# Designing a minibinder against a Pseudomonas type III secretion protein

The target is a type III secretion protein from Pseudomonas, or possibly one domain of it.

Target sequence: MPDTDSLTLRRLLSLKQRREQSLRAALSALARQESQLQDSIARSLQQRRQLWRQWRECCEVSQVLDHRALRDLKIELAQYHQQDHAMSERLEALHAEQQRIHGEQAQGQVQLRKLLVEQEKLNWLLE

Starting binder sequence: SVSAIYSEAVAALEAGADPEKTLKALQKQLKAAKKELKEAQESGKKTEREIVSLEAKEHPLELQVKYAEVYVEQDRQERERNS

Predicted starting complex, target first:
Amino acid sequence: MPDTDSLTLRRLLSLKQRREQSLRAALSALARQESQLQDSIARSLQQRRQLWRQWRECCEVSQVLDHRALRDLKIELAQYHQQDHAMSERLEALHAEQQRIHGEQAQGQVQLRKLLVEQEKLNWLLE
Amino acid sequence: SVSAIYSEAVAALEAGADPEKTLKALQKQLKAAKKELKEAQESGKKTEREIVSLEAKEHPLELQVKYAEVYVEQDRQERERNS
């Protein structure tokens, strides 16, 4: 019954081919998530640069201000700083998620390479 | 709070640090940050993320300089009223 051993190896190869398909699908899903994240990062960066531009345009201030105007300017500057900080925190969170996705992609690529080597070995045995 | 979001320089001004010394130190830091950003932009060799990182270093210094300028002017007006 030599064909029984060959049938067992062909079943194992088929299992590894299905695992390869699943892994490639997961890697494709990660690539789509990464692309969406890059878009989110780009939009958030654009919003932050717009905040910086608005501040520069609004804060062209004469050096001669009365005491009340100076107090109001200090409050306004504090509010701009708070808004910028919130955008910085948002961007840091997006970059942290990007690093997580990159790690998953790297792990998936390693697993894919190992799986392809295993399939090549099985093909050699089946010839 | 808003004051908790500020830099060490702003906290020092609120605690009574010399406004003119603080302003001069911040202006020096701002000049250095602007030079670094300009050189990176003109080189064409930096990624967008690297450029944004330099902008994010430079922009808070602009805010801190403006804040220190307010304290310098406020201190000047108080001295004039008391002389």

All structures here, and all verdicts on whether a substitution strengthens, weakens or maintains binding, are computed rather than measured.

## Helix 3 and the target surface around R56

Step 1 changes R to K at position 81, near the end of the binder's helix 3, where the arginine has no lasting contact with the target. The calculation is indifferent, so the starting design remains the incumbent, the best design so far. The lysine finds no partner either.

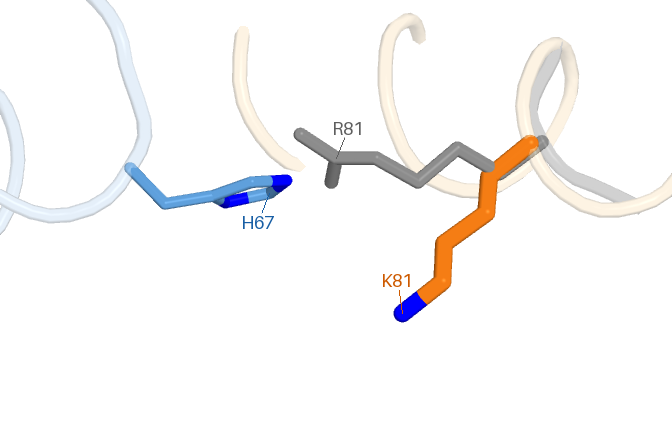
R to K at position 81 near target H67, with the old side chain gray, the new one orange and target residues blue. Here and below, any dashes link polar atoms that lie close in one sampled model; the description keeps to bonds found in a majority of the models.

Step 2 combines H to N at position 59 with E to D at position 62. Binder H59 rests against target W52 and W55, while E62 touches W55 and forms a salt bridge with target R56. The pair is neither favored nor disfavored, and is not kept. N59 retains W52 and hydrogen-bonds to R56, the shorter D62 only grazes R56, and binder E58 loses its own bridge to that arginine. The new hydrogen bond may offset these losses.

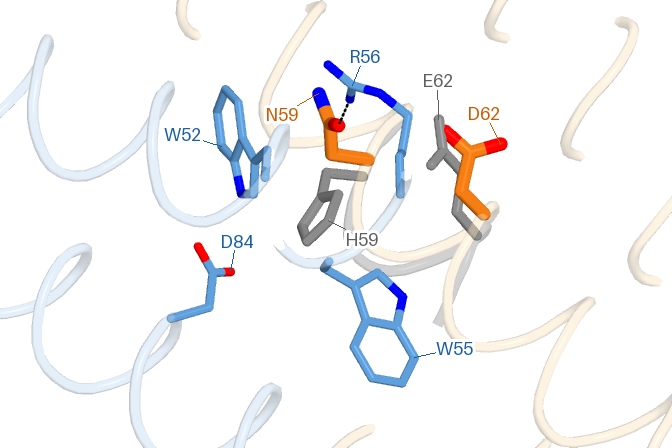
H to N at position 59 and E to D at position 62, with target W52, W55, R56 and D84.

Step 3 makes R to K at position 49, which lies against target H95, and E to R at position 62, the partner of target W55 and R56. The calculation disfavors this pair. K49 loses H95, R62 puts a positive charge beside R56, and the bridge from binder E58 disappears. Repulsion is a plausible cause, although the loss at position 49 could contribute.

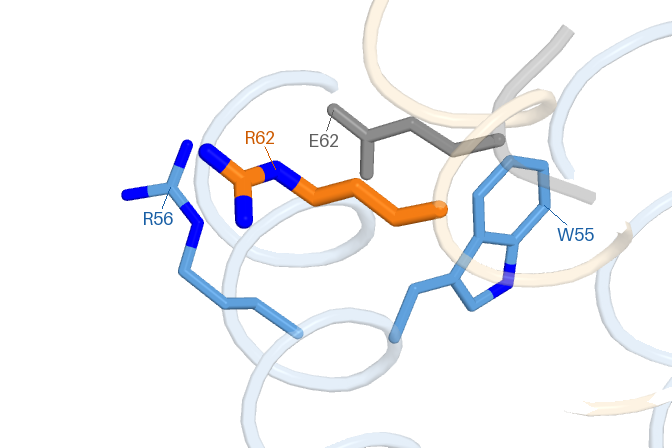
E to R at position 62, with target W55 and R56.

## Around target K74 and H81

Step 4 substitutes Y to T at position 71, where the tyrosine leans on target K74. This is favored by the calculation, and T71 enters the incumbent. The threonine hydrogen-bonds to K74, suggesting that a compact hydroxyl side chain suits this lysine better than a bulky ring does.

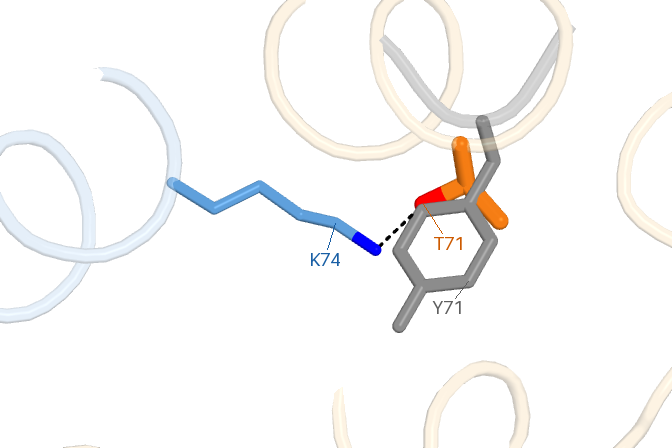
Y to T at position 71, with target K74.

Step 5 moves to binder helix 1 with Y to L at position 6, which contacts target H81. The calculation has no preference, and Y6 stays. Leucine also lies against H81, so this contact does not seem to require an aromatic ring.

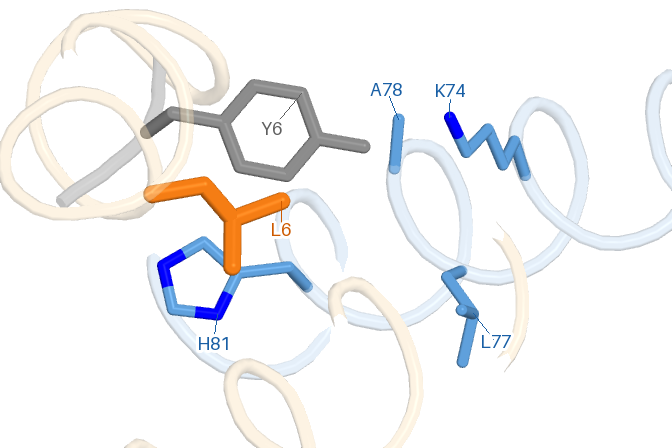
Y to L at position 6, with target K74, L77, A78 and H81.

Step 6 pairs Y to V at position 6 with T to E at position 71, replacing residues that touch target H81 and hydrogen-bond to target K74, respectively. The result is disfavored. V6 still reaches H81 and E71 makes a salt bridge with K74, but binder L63 loses target Y80. The bridge may not repay the lost packing, though neither substitution can be blamed alone.

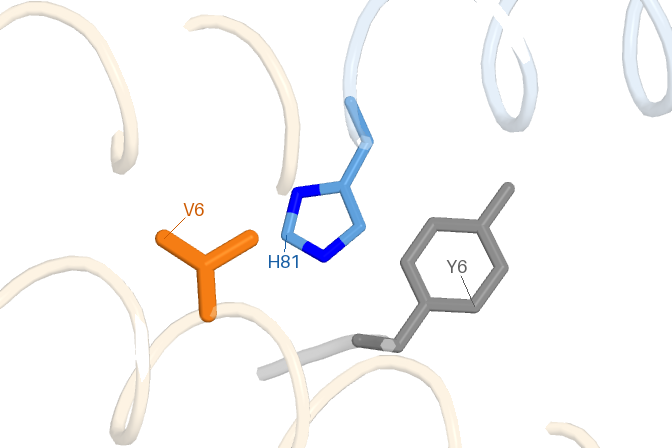
Y to V at position 6 beside target H81, with the old binder overlaid on the new pose.

## Along helix 3, from target R48 to the L65 loop

Step 7 makes A to L at position 56 and E to Y at position 62. Binder A56 only brushes target R48 and W52, while E62 contacts target W55 and bridges to R56. The calculation favors the incumbent over this variant. L56 settles against R48 and Y62 against W52 and R56, but the salt bridge from position 62 is gone. Together with steps 2 and 3, this suggests a preference for an acid there, although each test includes a second substitution.

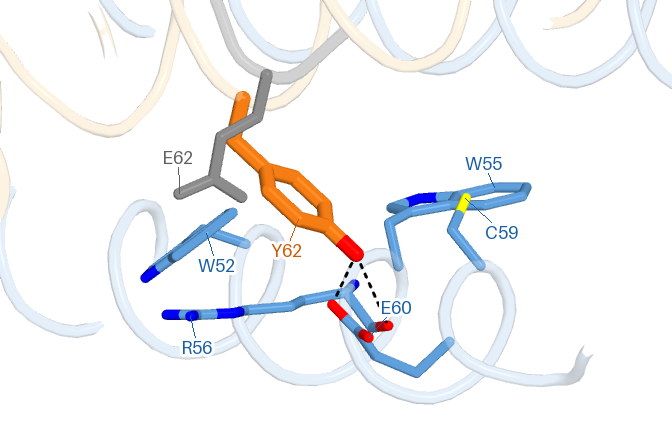
E to Y at position 62, with target W52, W55, R56, C59 and E60.

Step 8 joins E to A at position 58 with Q to F at position 77. Binder E58 bridges to target R56, and Q77 hydrogen-bonds to the backbone of target L65, in a loop. The combination is disfavored by the calculation. A58 has no stable partner, and F77, whose side chain cannot make that hydrogen bond, merely skims L65. Binder L63 also loses target Y80, and binder Q74 loses its hydrogen bond to target K74. Any of these losses might matter.

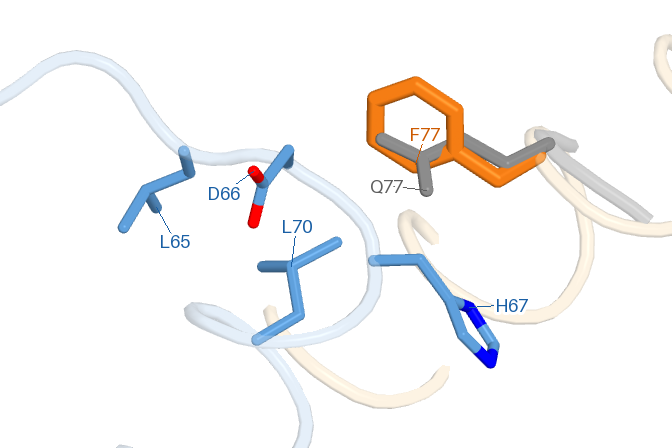
Q to F at position 77, with target L65, D66, H67 and L70.

Step 9 changes only E to T at position 58, again replacing a partner of target R56. The calculation rates the two designs about equally, and E58 stays. T58 makes no persistent contact, so this bridge appears dispensable. That shifts suspicion for step 8 toward position 77, without proving the case.

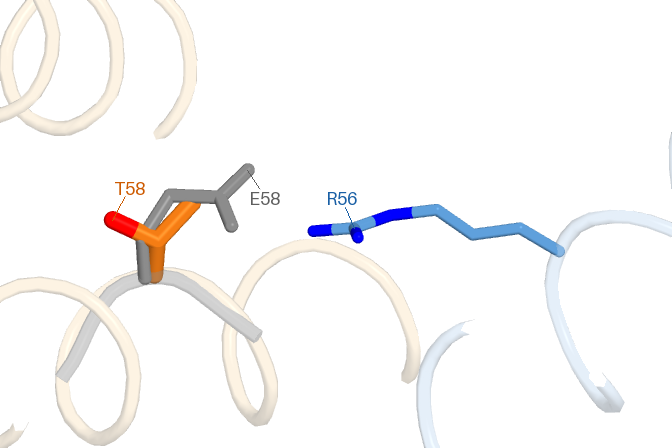
E to T at position 58, with target R56.

## The target's aromatic patch and K74

Step 10 makes L to D at position 63 and T to W at position 71. Binder L63 sits among target W55, Y80 and H81, and T71 hydrogen-bonds to target K74. The calculation strongly disfavors the pair. The binder can no longer be placed reliably, so there are no new contacts to interpret. Burying a charge among aromatic rings is probably costly, and tryptophan gives up the threonine's hydroxyl, but the two effects cannot be separated.

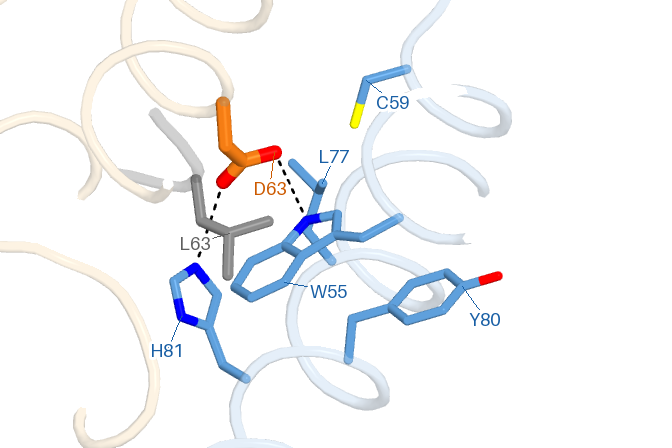
L to D at position 63, with target W55, C59, L77, Y80 and H81.

Step 11 combines H to F at position 59 with Q to E at position 74. Binder H59 contacts target W52 and W55, while Q74 touches target L70 and K74, hydrogen-bonding to the latter. The calculation favors this design, and both substitutions are carried forward. F59 keeps the tryptophans and also reaches target Y80 and D84. E74 keeps its neighbors and now forms a salt bridge with K74. Fuller aromatic packing, charge pairing or both could explain the gain.

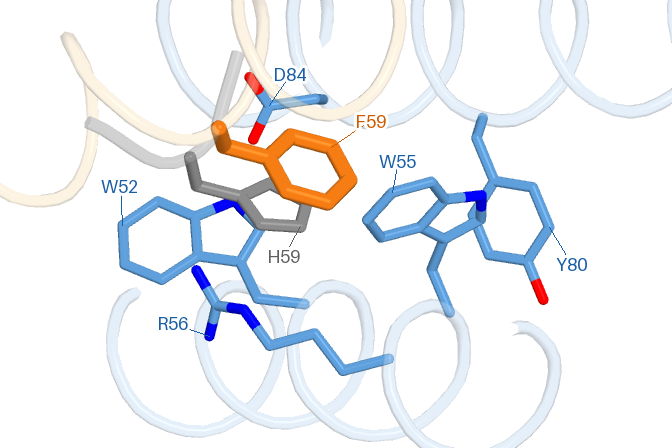
H to F at position 59, with target W52, W55, R56, Y80 and D84.

## Helix 1 and the start of helix 3

Step 12 makes V to W at position 2 and Y to Q at position 6. Both old residues touch target A78, and Y6 also touches target H81. The calculation finds little difference, leaving the incumbent in place. W2 spreads over target L77, A78 and H81, while Q6 disengages and a backbone hydrogen bond from binder I5 to H81 is lost. The tryptophan may make up for what is surrendered.

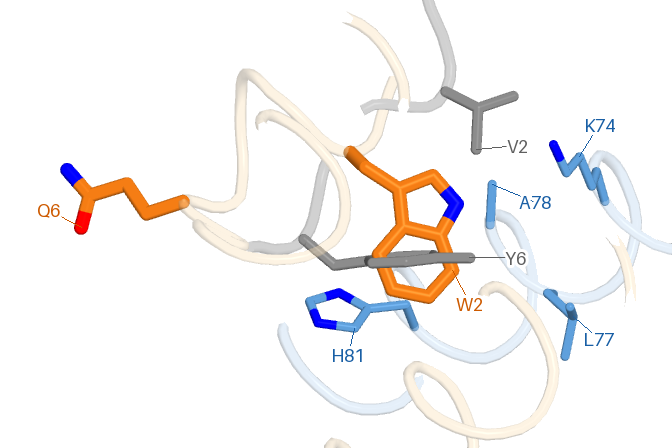
V to W at position 2 and Y to Q at position 6 near target K74, L77, A78 and H81, with the old binder overlaid on the new pose.

Step 13 introduces R to F at position 49 and E to F at position 55. Binder R49 contacts target H95, while binder E55 touches target W52 and bridges to the target's own R49. This variant is disfavored. F49 keeps H95, and F55 lies against target W52 and R56 with no salt bridge. Losing the bridge may be the cost, but binder R49 is also replaced in the disfavored step 3, so it may matter too.

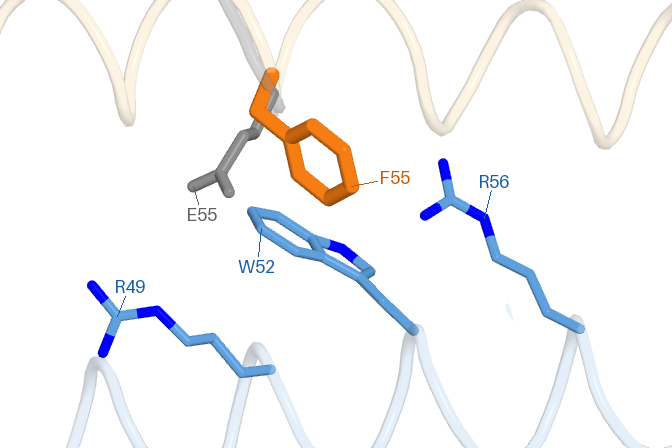
E to F at position 55, with target R49, W52 and R56.

Step 14 reverses a charge in helix 1, E to K at position 14, where the glutamate has no regular target partner. The outcome is neutral, and the substitution is dropped. K14 likewise stays clear of the target, and a new contact between binder K66 and target L73 brings no evident benefit.

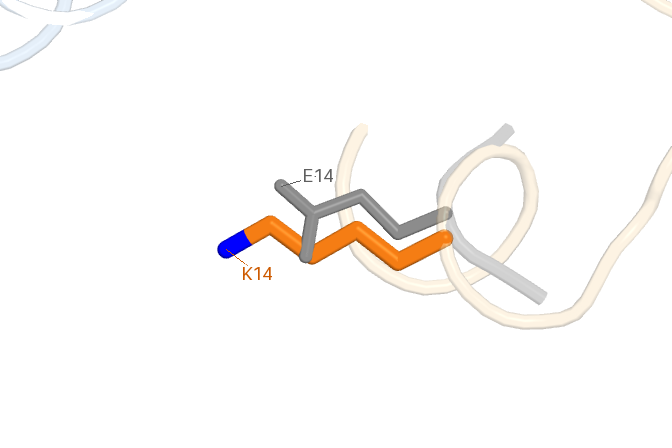
E to K at position 14, with no target residue near enough to draw.

Step 15 substitutes A to K at position 11, another site without a lasting target contact. Neither version is favored, so A11 remains. Even the longer lysine engages nothing on the target, which probably explains the tolerance.

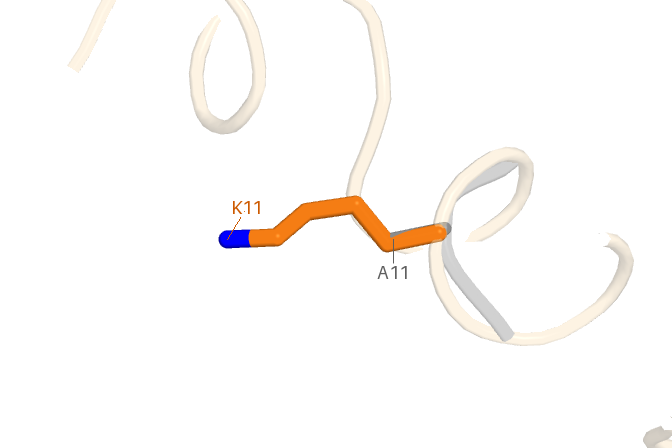
A to K at position 11, with no target residue within drawing range.

## The middle of helix 3

Step 16 makes P to N at position 60 and V to A at position 70. The proline has no stable target contact, while binder V70 touches target L70, L73 and K74. Favored by the calculation, the pair joins the incumbent. N60 just grazes target H81, and A70 retains only K74. Elsewhere, binder E48 gains target L45 and binder K66 gains target L73, while binder I5 loses its backbone hydrogen bond to H81. The direct contacts do not explain the gain. Removing a proline may relax the helix, or alanine may let it settle differently.

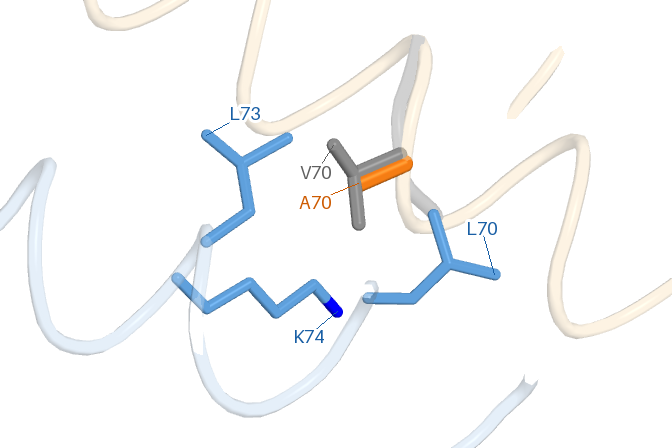
V to A at position 70, with target L70, L73 and K74.

Step 17 pairs E to K at position 58, which bridges to target R56, with Q to A at position 64, which has no consistent partner. The calculation sees a near tie, and the incumbent stands. K58 places a like charge near R56, A64 remains unengaged, and binder S3 gains a hydrogen bond to target H85. As in step 9, position 58 appears tolerant, though the new bond could mask a cost.

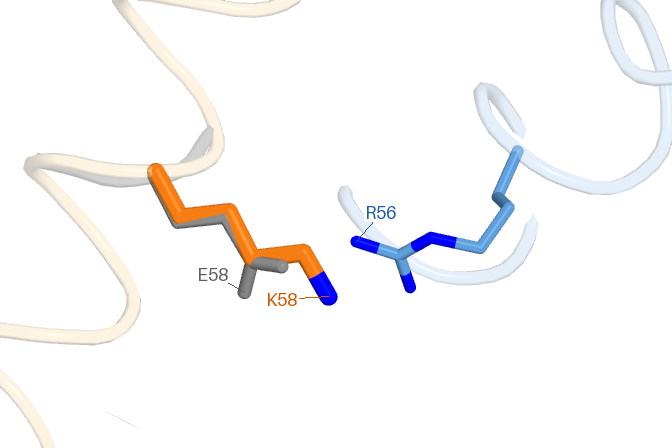
E to K at position 58, with target R56.

## The whole interface

The best design is the one from step 16. It carries Y to T at position 71, H to F at position 59, Q to E at position 74, P to N at position 60 and V to A at position 70. The calculation favors it over the start by a wide margin and predicts its interface with confidence.

Final binder sequence: SVSAIYSEAVAALEAGADPEKTLKALQKQLKAAKKELKEAQESGKKTEREIVSLEAKEFNLELQVKYAEATVEEDRQERERNS

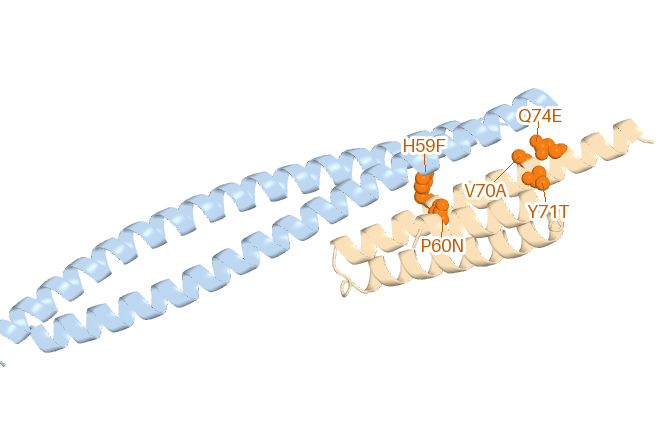
The final complex, with the target pale blue, the binder pale orange and side chains that differ from the start as orange spheres.

The predictions favor an interface carried by binder helix 3. At its center, hydrophobic F59 and L63 cover the target's aromatic patch of W52, W55, Y80 and H81, while binder K66 and Y67 lie against target L77. Target K74 is best met by a small hydrogen-bonding residue at binder position 71. An acid at 74 is favored together with F59, as is a small residue at 70 together with replacing the proline at 60.

Around this center, the predictions support keeping binder E55 and E62 opposite target R49 and R56, binder R49 against target H95, and binder Q77 at the target's L65 backbone, though that evidence comes from paired substitutions. Binder positions 11, 14, 58, 64 and 81 appear more forgiving, and position 6 accepts leucine. The predictions argue against pairs that put a positive or aromatic residue at 62 or trade polar partners for phenylalanine, and most strongly against a charge at 63 combined with a bulky ring at 71.